# Substitutions in a minibinder against a STAS domain-containing protein

The target is a STAS domain-containing protein from Alphaproteobacteria.

Target sequence: MAEAADSRIVALPAIVDLDALDFVRDGLIEAVELGAVRVDASQVERVSTNALFMLVSAAETAKRNSVGFEISGASAPIKAAIDRLGLAHAFSGLMKG

Starting binder sequence: MSLLKKEQSKAFFNTAAKYIKNSGLSKEEKKEQIDIAKAGLKKIFDVDVTDEEIEEAVKNYKN

Modelled complex:
């Protein structure tokens, strides 16, 4: 079964700040509409509180719509931010690798 | 606008309320986090909420 690998990976930029949130939000919504959300967090060097809230909210939206959601390659910086904000439980089961 | 965007904005609001309730922050720090969440809702989803709405959600959030 061939996989359409390039169709809907949402790649987070190195700096996920307020300026990045418009296009990341749009990418996440589009991926939900297409039926699977895959987030590549491997390049993240810095991430804002609101960016993490946006990721959790996208995962909840996907769940409500029976759409799979996973985060791959999460970097040490994004993992540390998740832990600092007490969001580890919200991201549990979403992280691959 | 889109239904998914509206759904996500509500989930964002609830995520922020949960964080603020469970954060262990001082009352002053929680006020600051409320302001940050309001800015995020406005920037990301074009949604306006009041401090009172977030404070009520924080108080009523069930752990």
């Amino acid at each position: 079964m061939a996989e359409a690998a390039d169709s809907r990976i949402v790649a987070l930029p190195a700096i996920v700040d307020l300026d990045a949130l418009d296009f990341v939000r749009d990418g996440l919504i589009e991926a939900v509409e297409l039926g699977a959300v895959r987030v590549d967090a491997s390049q993240v060097e810095r991430v804002s509180t609101n960016a993490l809230f946006m990721l959790v909210s996208a995962a909840e939206t996907a769940k409500r719509n029976s759409v799979g959601f996973e985060i791959s390659g999460a970097s040490a910086p994004i993992k540390a931010a998740i832990d600092r904000l007490g969001l580890a439980h919200a991201f549990s089961g979403l992280m691959k690798g | 606008m889109s239904l998914l965007k509206k759904e996500q904005s509500k989930a964002f609001f609830n995520t922020a309320a949960k964080y603020i309730k469970n954060s262990g922050l001082s009352k002053e720090e929680k006020k600051e986090q409320i302001d940050i969440a309001k800015a995020g809702l406005k920037k990301i989803f074009d949604v306006d909420v009041t401090d009172e709405e977030i404070e009520e959600a924080v108080k009523n959030y069930k752990n």

Nothing here has been assayed; every structure and every effect on binding is a model's prediction.

## 1. L4M and K5D

With L4M and K5D in the binder's first helix, the modelled complex seems far more loosely bound than the starting one. M4 keeps target V32 but trades I29 and E33 for T61 and N65. D5 removes a positive charge near target R25, yet gives up packing against it and only grazes I29. Binder Q8 also loses its hydrogen bonds to the target. These losses may outweigh any relief of repulsion, and the starting design is retained.

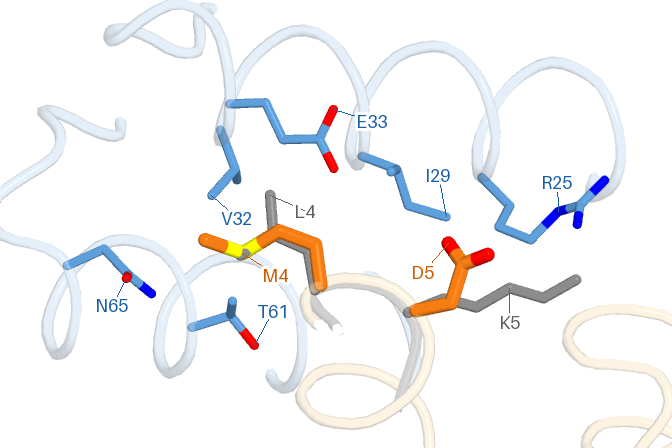
L4M and K5D, with old side chains in gray, new ones in orange, and target R25, I29, V32, E33, T61 and N65 in blue. Throughout, dashed lines are the polar contacts of just the one model drawn; the text follows the consensus of the predictions, so the two can differ.

## 2. E7L and F45M

If the E7L and F45M design is tested, it is predicted to come out far behind the starting design. Binder E7 originally rests against target T61 and hydrogen-bonds to N65, while binder F45, in the second helix, lies against target R25. The variant cannot be placed reliably on the target, so there are no new contacts to explain the decline. Neither substitution is kept.

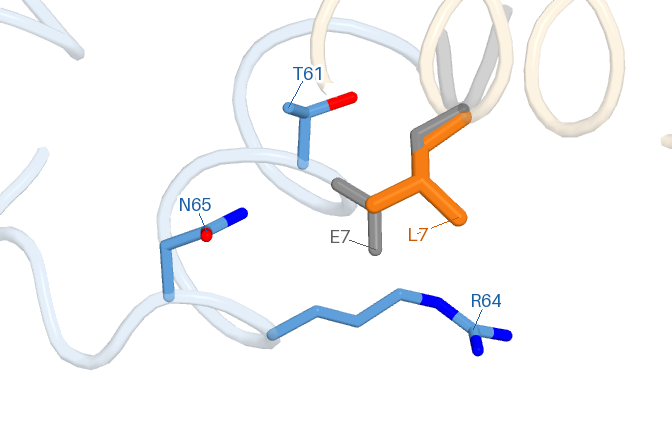
E7L with target T61, R64 and N65.

## 3. I36P and K43Y

For the I36P and K43Y variant, predicted binding to the target deteriorates. Binder position 36 keeps its backbone hydrogen bond to target N50. Y43 still meets target L18, but the neutral ring cannot replace the lysine's salt bridge with target D22. That loss is a plausible cost, although proline could also strain the binder's second helix. The starting design remains in place.

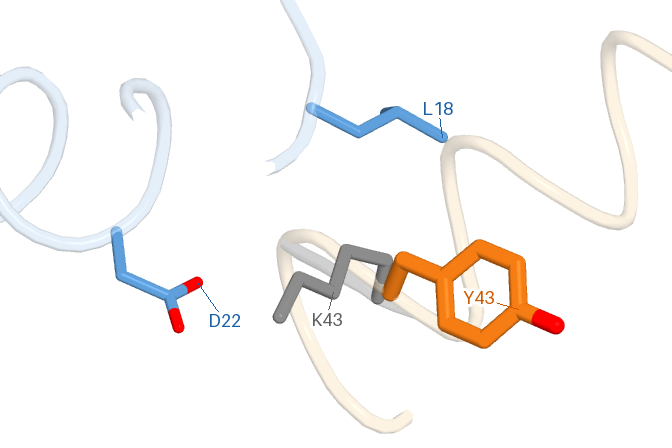
K43Y beside target L18 and D22.

## 4. Y19W and I54L

With Y19W and I54L, the complex is predicted to be more tightly bound. W19 preserves the tyrosine's contacts with target F53 and L85, reaches L87, and adds a hydrogen bond to the L85 backbone. An indole suits such a patch, offering a broad nonpolar face and an NH donor. Binder position 54, in the third helix, has no lasting target contact before or after, making W19 the likelier contributor, though it is not tried alone. Both substitutions are carried forward.

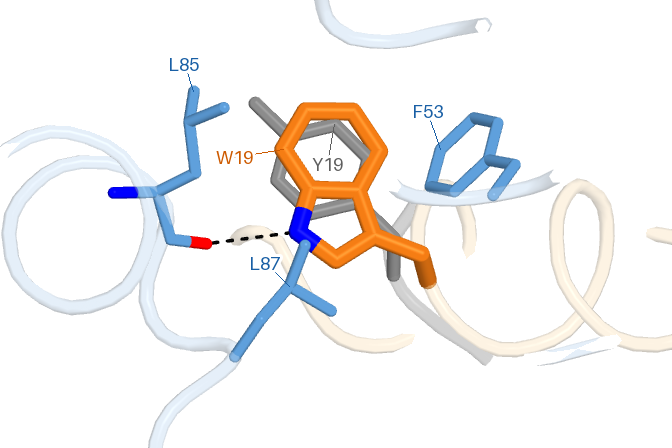
Y19W with target F53, L85 and L87.

## 5. L4G and A39Y

A design with L4G and A39Y is expected to come out behind the best design so far. Y39 packs against target L18, which alanine only brushed, but G4 loses the leucine's contacts with target V32 and E33. Binder Q8 again loses its hydrogen bonds to target M54 and S57. Glycine offers no side chain and favors helices poorly, so it may loosen this end of the first helix. The pair is discarded.

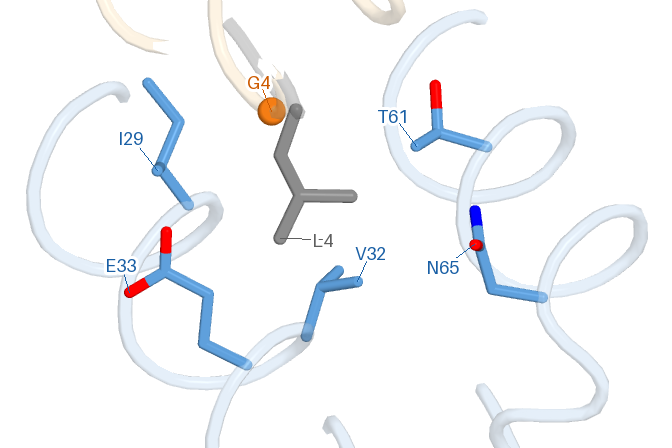
L4G near target I29, V32, E33, T61 and N65.

## 6. K5M and E7L

For the K5M and E7L variant, computed binding persists essentially unchanged. M5 lies against target R25 without the charge repulsion but loses I29, while L7 gives up the hydrogen bond to target N65. The effects may be small or may cancel, and neither substitution is adopted. Tolerance of E7L here casts suspicion on F45M in design 2, although the backgrounds differ.

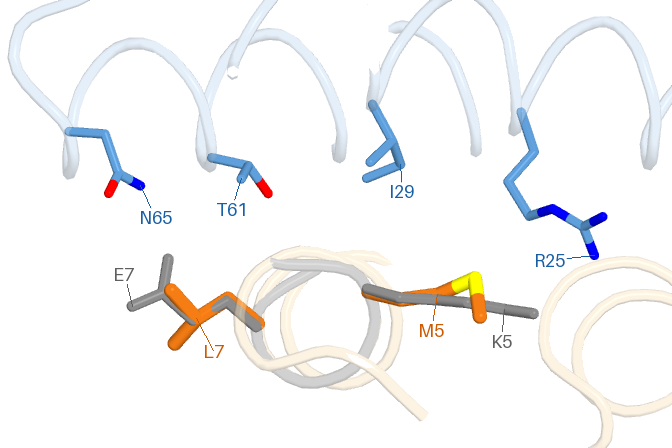
K5M and E7L with target R25, I29, T61 and N65.

## 7. E7R and I44L

With E7R and I44L, the predicted complex seems more loosely bound. R7 maintains the hydrogen bond to target N65 despite the reversed charge. L44 retains target L21, M54 and the backbone hydrogen bond to R25, but its packing moves from R25 to L18. These modest changes do not clearly explain the result, and both substitutions are dropped.

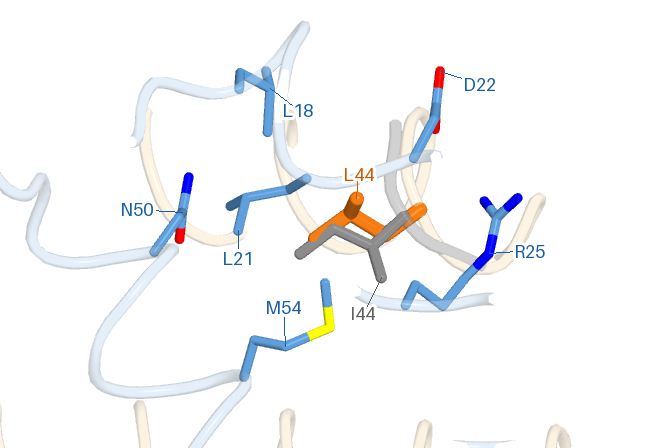
I44L among target L18, L21, R25 and M54.

## 8. E7S and Q8R

If tested, the E7S and Q8R design is expected to fall far behind the best design so far. The short S7 loses the hydrogen bond to target N65. Q8 had hydrogen-bonded to target S57 and the M54 backbone; R8 instead reaches I29 and forms a salt bridge with E33, holding S57 through a backbone hydrogen bond. Binder L4 meanwhile loses target V32 and E33, suggesting that the new charge pair comes at the expense of nearby packing. Neither substitution is retained.

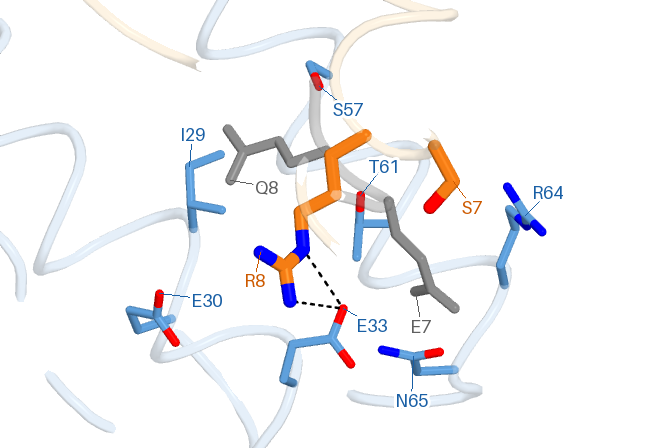
Q8R and E7S with target I29, E33, S57, R64 and N65.

## 9. A11W

For the A11W variant, binding is predicted to stay about the same. W11 keeps the alanine's contact with target S57 and extends to E60 and R64. These charged side chains probably offer an indole little nonpolar shelter, which would explain why the wider contact brings no clear benefit. The binder keeps A11.

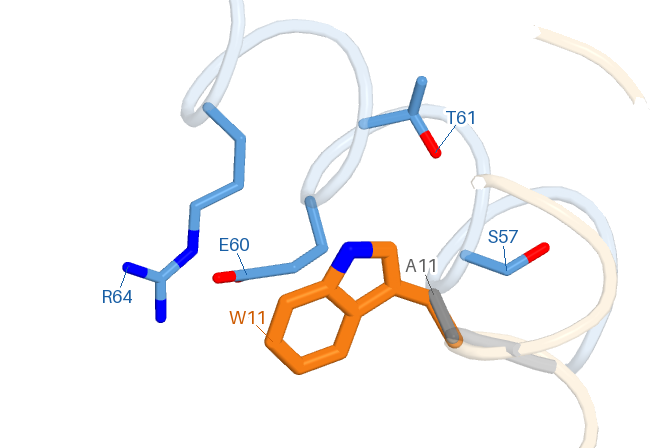
A11W beside target S57, E60, T61 and R64.

## 10. L4I

With L4I, the modelled complex seems just as tightly bound. I4 retains target V32 and E33 and also touches I29. Leucine and isoleucine have the same size and similar hydrophobicity, and this patch appears indifferent to where the side chain branches. The substitution is not carried forward.

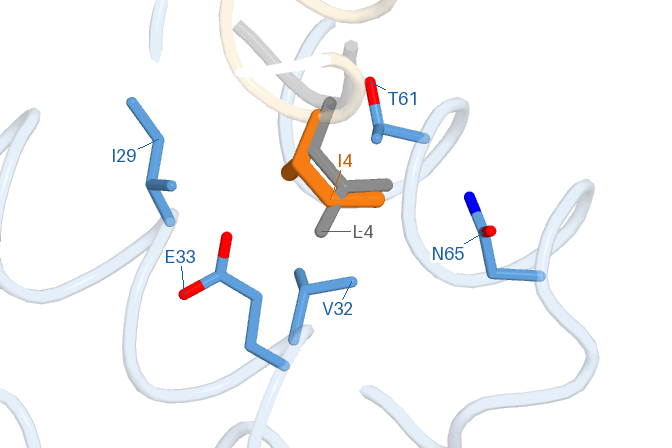
L4I with target I29, V32 and E33.

## 11. Q8W

If Q8W is tested, it is predicted to come out far ahead of the best design so far. W8 preserves the glutamine's hydrogen bonds to target S57 and the M54 backbone, along with its packing against S57 and A58. It also reaches target R25, L28, I29, M54 and T61, spanning two helical stretches.

The indole appears to fill a largely nonpolar groove that glutamine only partly occupies. This seems to outweigh the contacts lost between binder L4 and target E33 and between binder K5 and target R25. As the sole substitution, Q8W accounts for the gain, and it is carried forward.

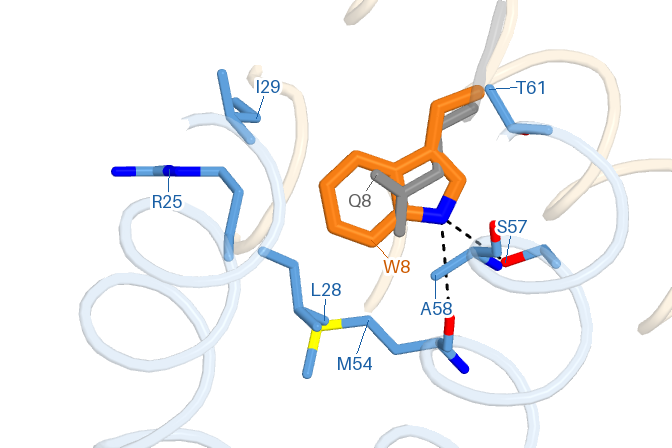
Q8W among target R25, L28, I29, M54, S57, A58 and T61.

## 12. A37P and G40Y

For the A37P and G40Y variant, predicted binding deteriorates sharply. Both original residues only skim the target. P37 now meets target N50, while Y40 contacts target L18, L21 and N50 and hydrogen-bonds to S48 and the L18 backbone. However, binder I36 loses its backbone hydrogen bond to target N50, and binder K43 its packing against target D19 and D22. The ring may crowd a close approach, or proline may distort the helix. Both are discarded.

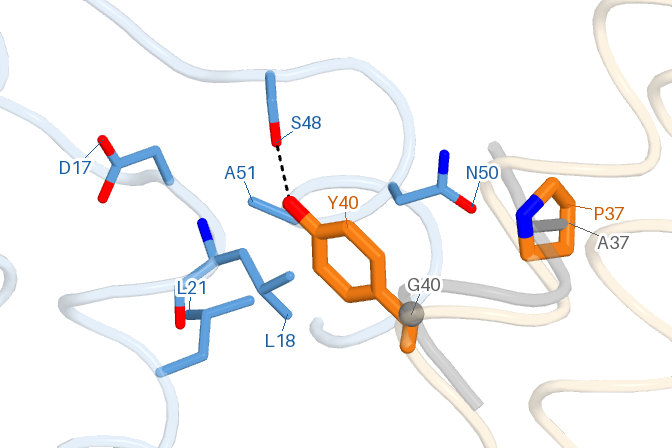
G40Y and A37P with target L18, L21, S48 and N50.

## 13. W8D and T15L

With W8D and T15L, the computed complex seems more loosely bound. L15 touches target F53 and V56, as threonine did. D8 forms hydrogen bonds with target S57 and T61 but loses the indole's extensive packing, and the binder shifts on the target. A short, charged side chain in a largely nonpolar groove is the likelier cause, though T15L is not assessed separately. The binder keeps W8 and T15.

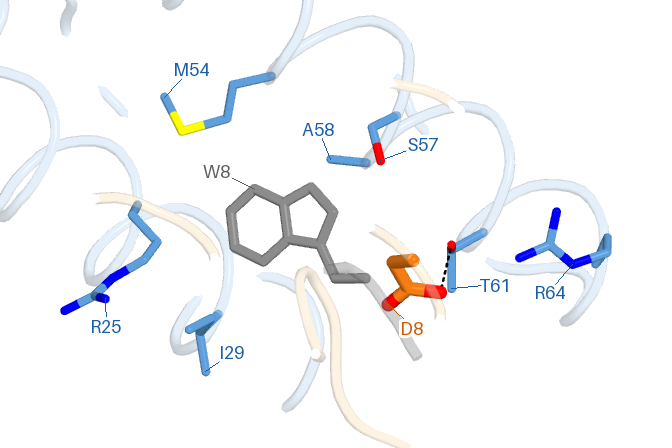
W8D with target R25, I29, M54, S57, A58 and T61.

## 14. W8L and I44G

A design with W8L and I44G is expected to come out level with the best design so far. L8 lacks the indole's hydrogen bonds but still covers target I29, M54, S57 and A58, suggesting that nonpolar filling matters most here. G44 keeps the backbone hydrogen bond to target R25 while losing its packing against L21, R25 and M54. Binder L4 and K5 regain target E33 and R25, respectively, but the contacts do not fully explain this tolerance. Neither substitution is adopted.

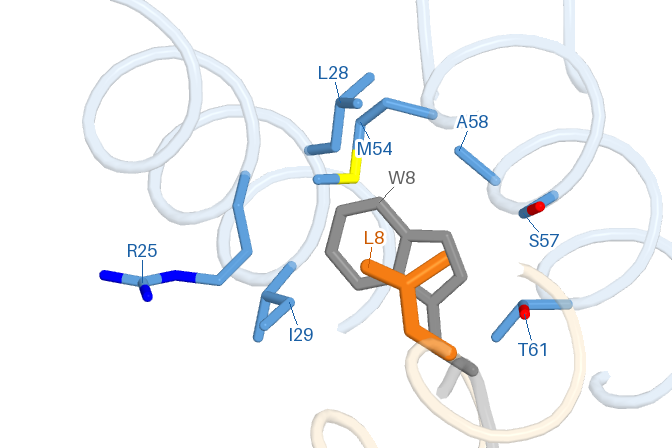
W8L among target R25, L28, I29, M54, S57, A58 and T61.

## 15. L4Y and A11S

For the L4Y and A11S variant, modelled binding is about unchanged. Y4 keeps target V32 and exchanges I29 for T61 and N65. S11 stays against target S57 and adds a hydrogen bond to E60, perhaps worth little in competition with water. Y4 touches the same residues as M4 in design 1, hinting that K5D was the costlier substitution there. The binder retains L4 and A11.

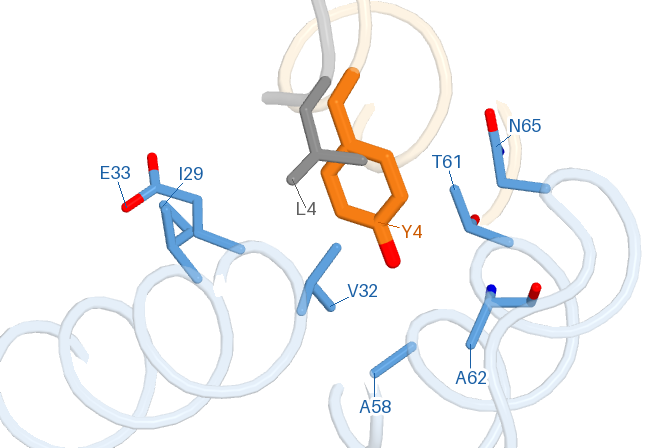
L4Y near target I29, V32, T61 and N65.

## 16. A16M and I44Y

With A16M and I44Y, the complex is predicted to be far more loosely bound. M16 contacts target F53, as alanine did. Y44 moves its packing from target R25 to D22 and adds a hydrogen bond to the L18 backbone. Meanwhile, binder F12 loses target N50, and binder K43 no longer lies against target D19 and D22. Either enlarged side chain could be displacing its neighbors, and both are rejected.

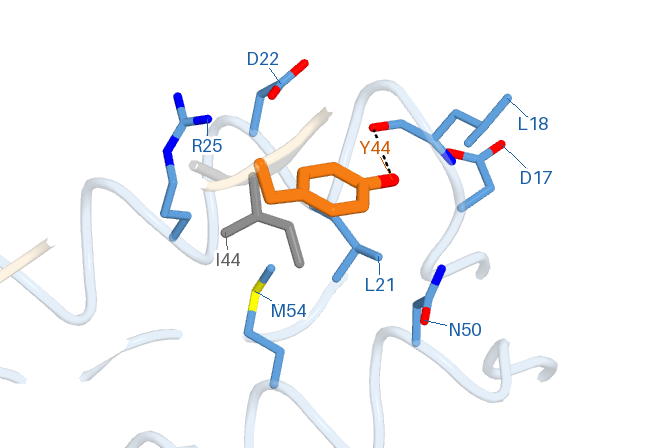
I44Y with target L18, L21, D22, R25 and M54.

## 17. A17V and Q33F

If tested, the A17V and Q33F design is expected to come out ahead of the best design so far. F33 settles against target T49, which glutamine scarcely reached, plausibly covering the threonine's methyl group. Binder position 17 has no persistent target contact in either form, although valine could alter packing within the binder. Their contributions cannot be separated, and both are kept.

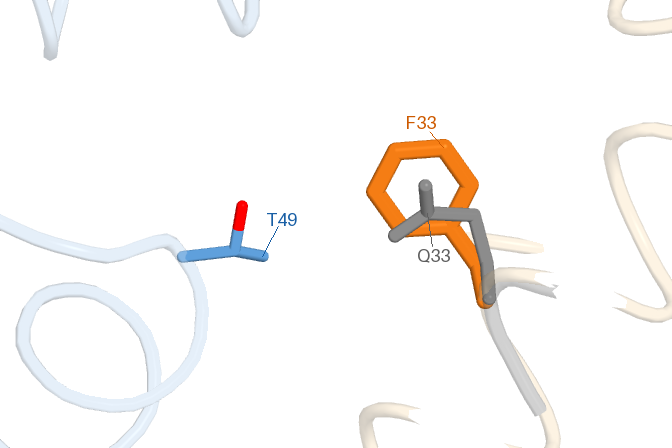
Q33F beside target T49.

## Final design and the target's preferences

Design 17 is the best overall. It carries Q8W, A17V, Y19W, Q33F and I54L, has a confidently modelled interface, and is predicted to bind far better than the starting design.

Final binder sequence: MSLLKKEWSKAFFNTAVKWIKNSGLSKEEKKEFIDIAKAGLKKIFDVDVTDEELEEAVKNYKN

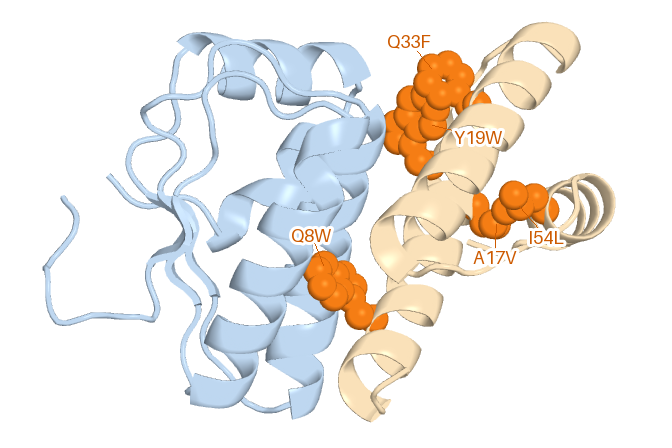
The final complex, with the target in pale blue, the binder in pale orange and side chains that differ from the start as orange spheres.

The predictions chiefly favor large nonpolar side chains at two sites on the binder's first helix. Position 8 fills the groove around target I29, M54 and A58, where tryptophan gives the clearest gain and leucine is tolerated alongside I44G. At binder position 19, tryptophan appears to suit target F53, L85 and L87. Between these sites, binder F12, T15 and A16 gather around target F53.

On the second helix, the favored design places F33 against target T49, pairs K43 with target D22, and holds backbone hydrogen bonds from I36 to target N50 and from I44 to target R25. Binder position 4 accepts isoleucine or tyrosine, and position 11 small or large residues, without predicted gain.

The predictions disfavor designs with charge at binder position 8, glycine at 4, aspartate at 5, methionine at 45, proline in the second helix, or tyrosine at 40, 43 or 44, although each warning rests on paired substitutions. Overall, they favor filling the target's nonpolar patches while preserving neighboring contacts over adding hydrogen bonds or salt bridges that disturb them.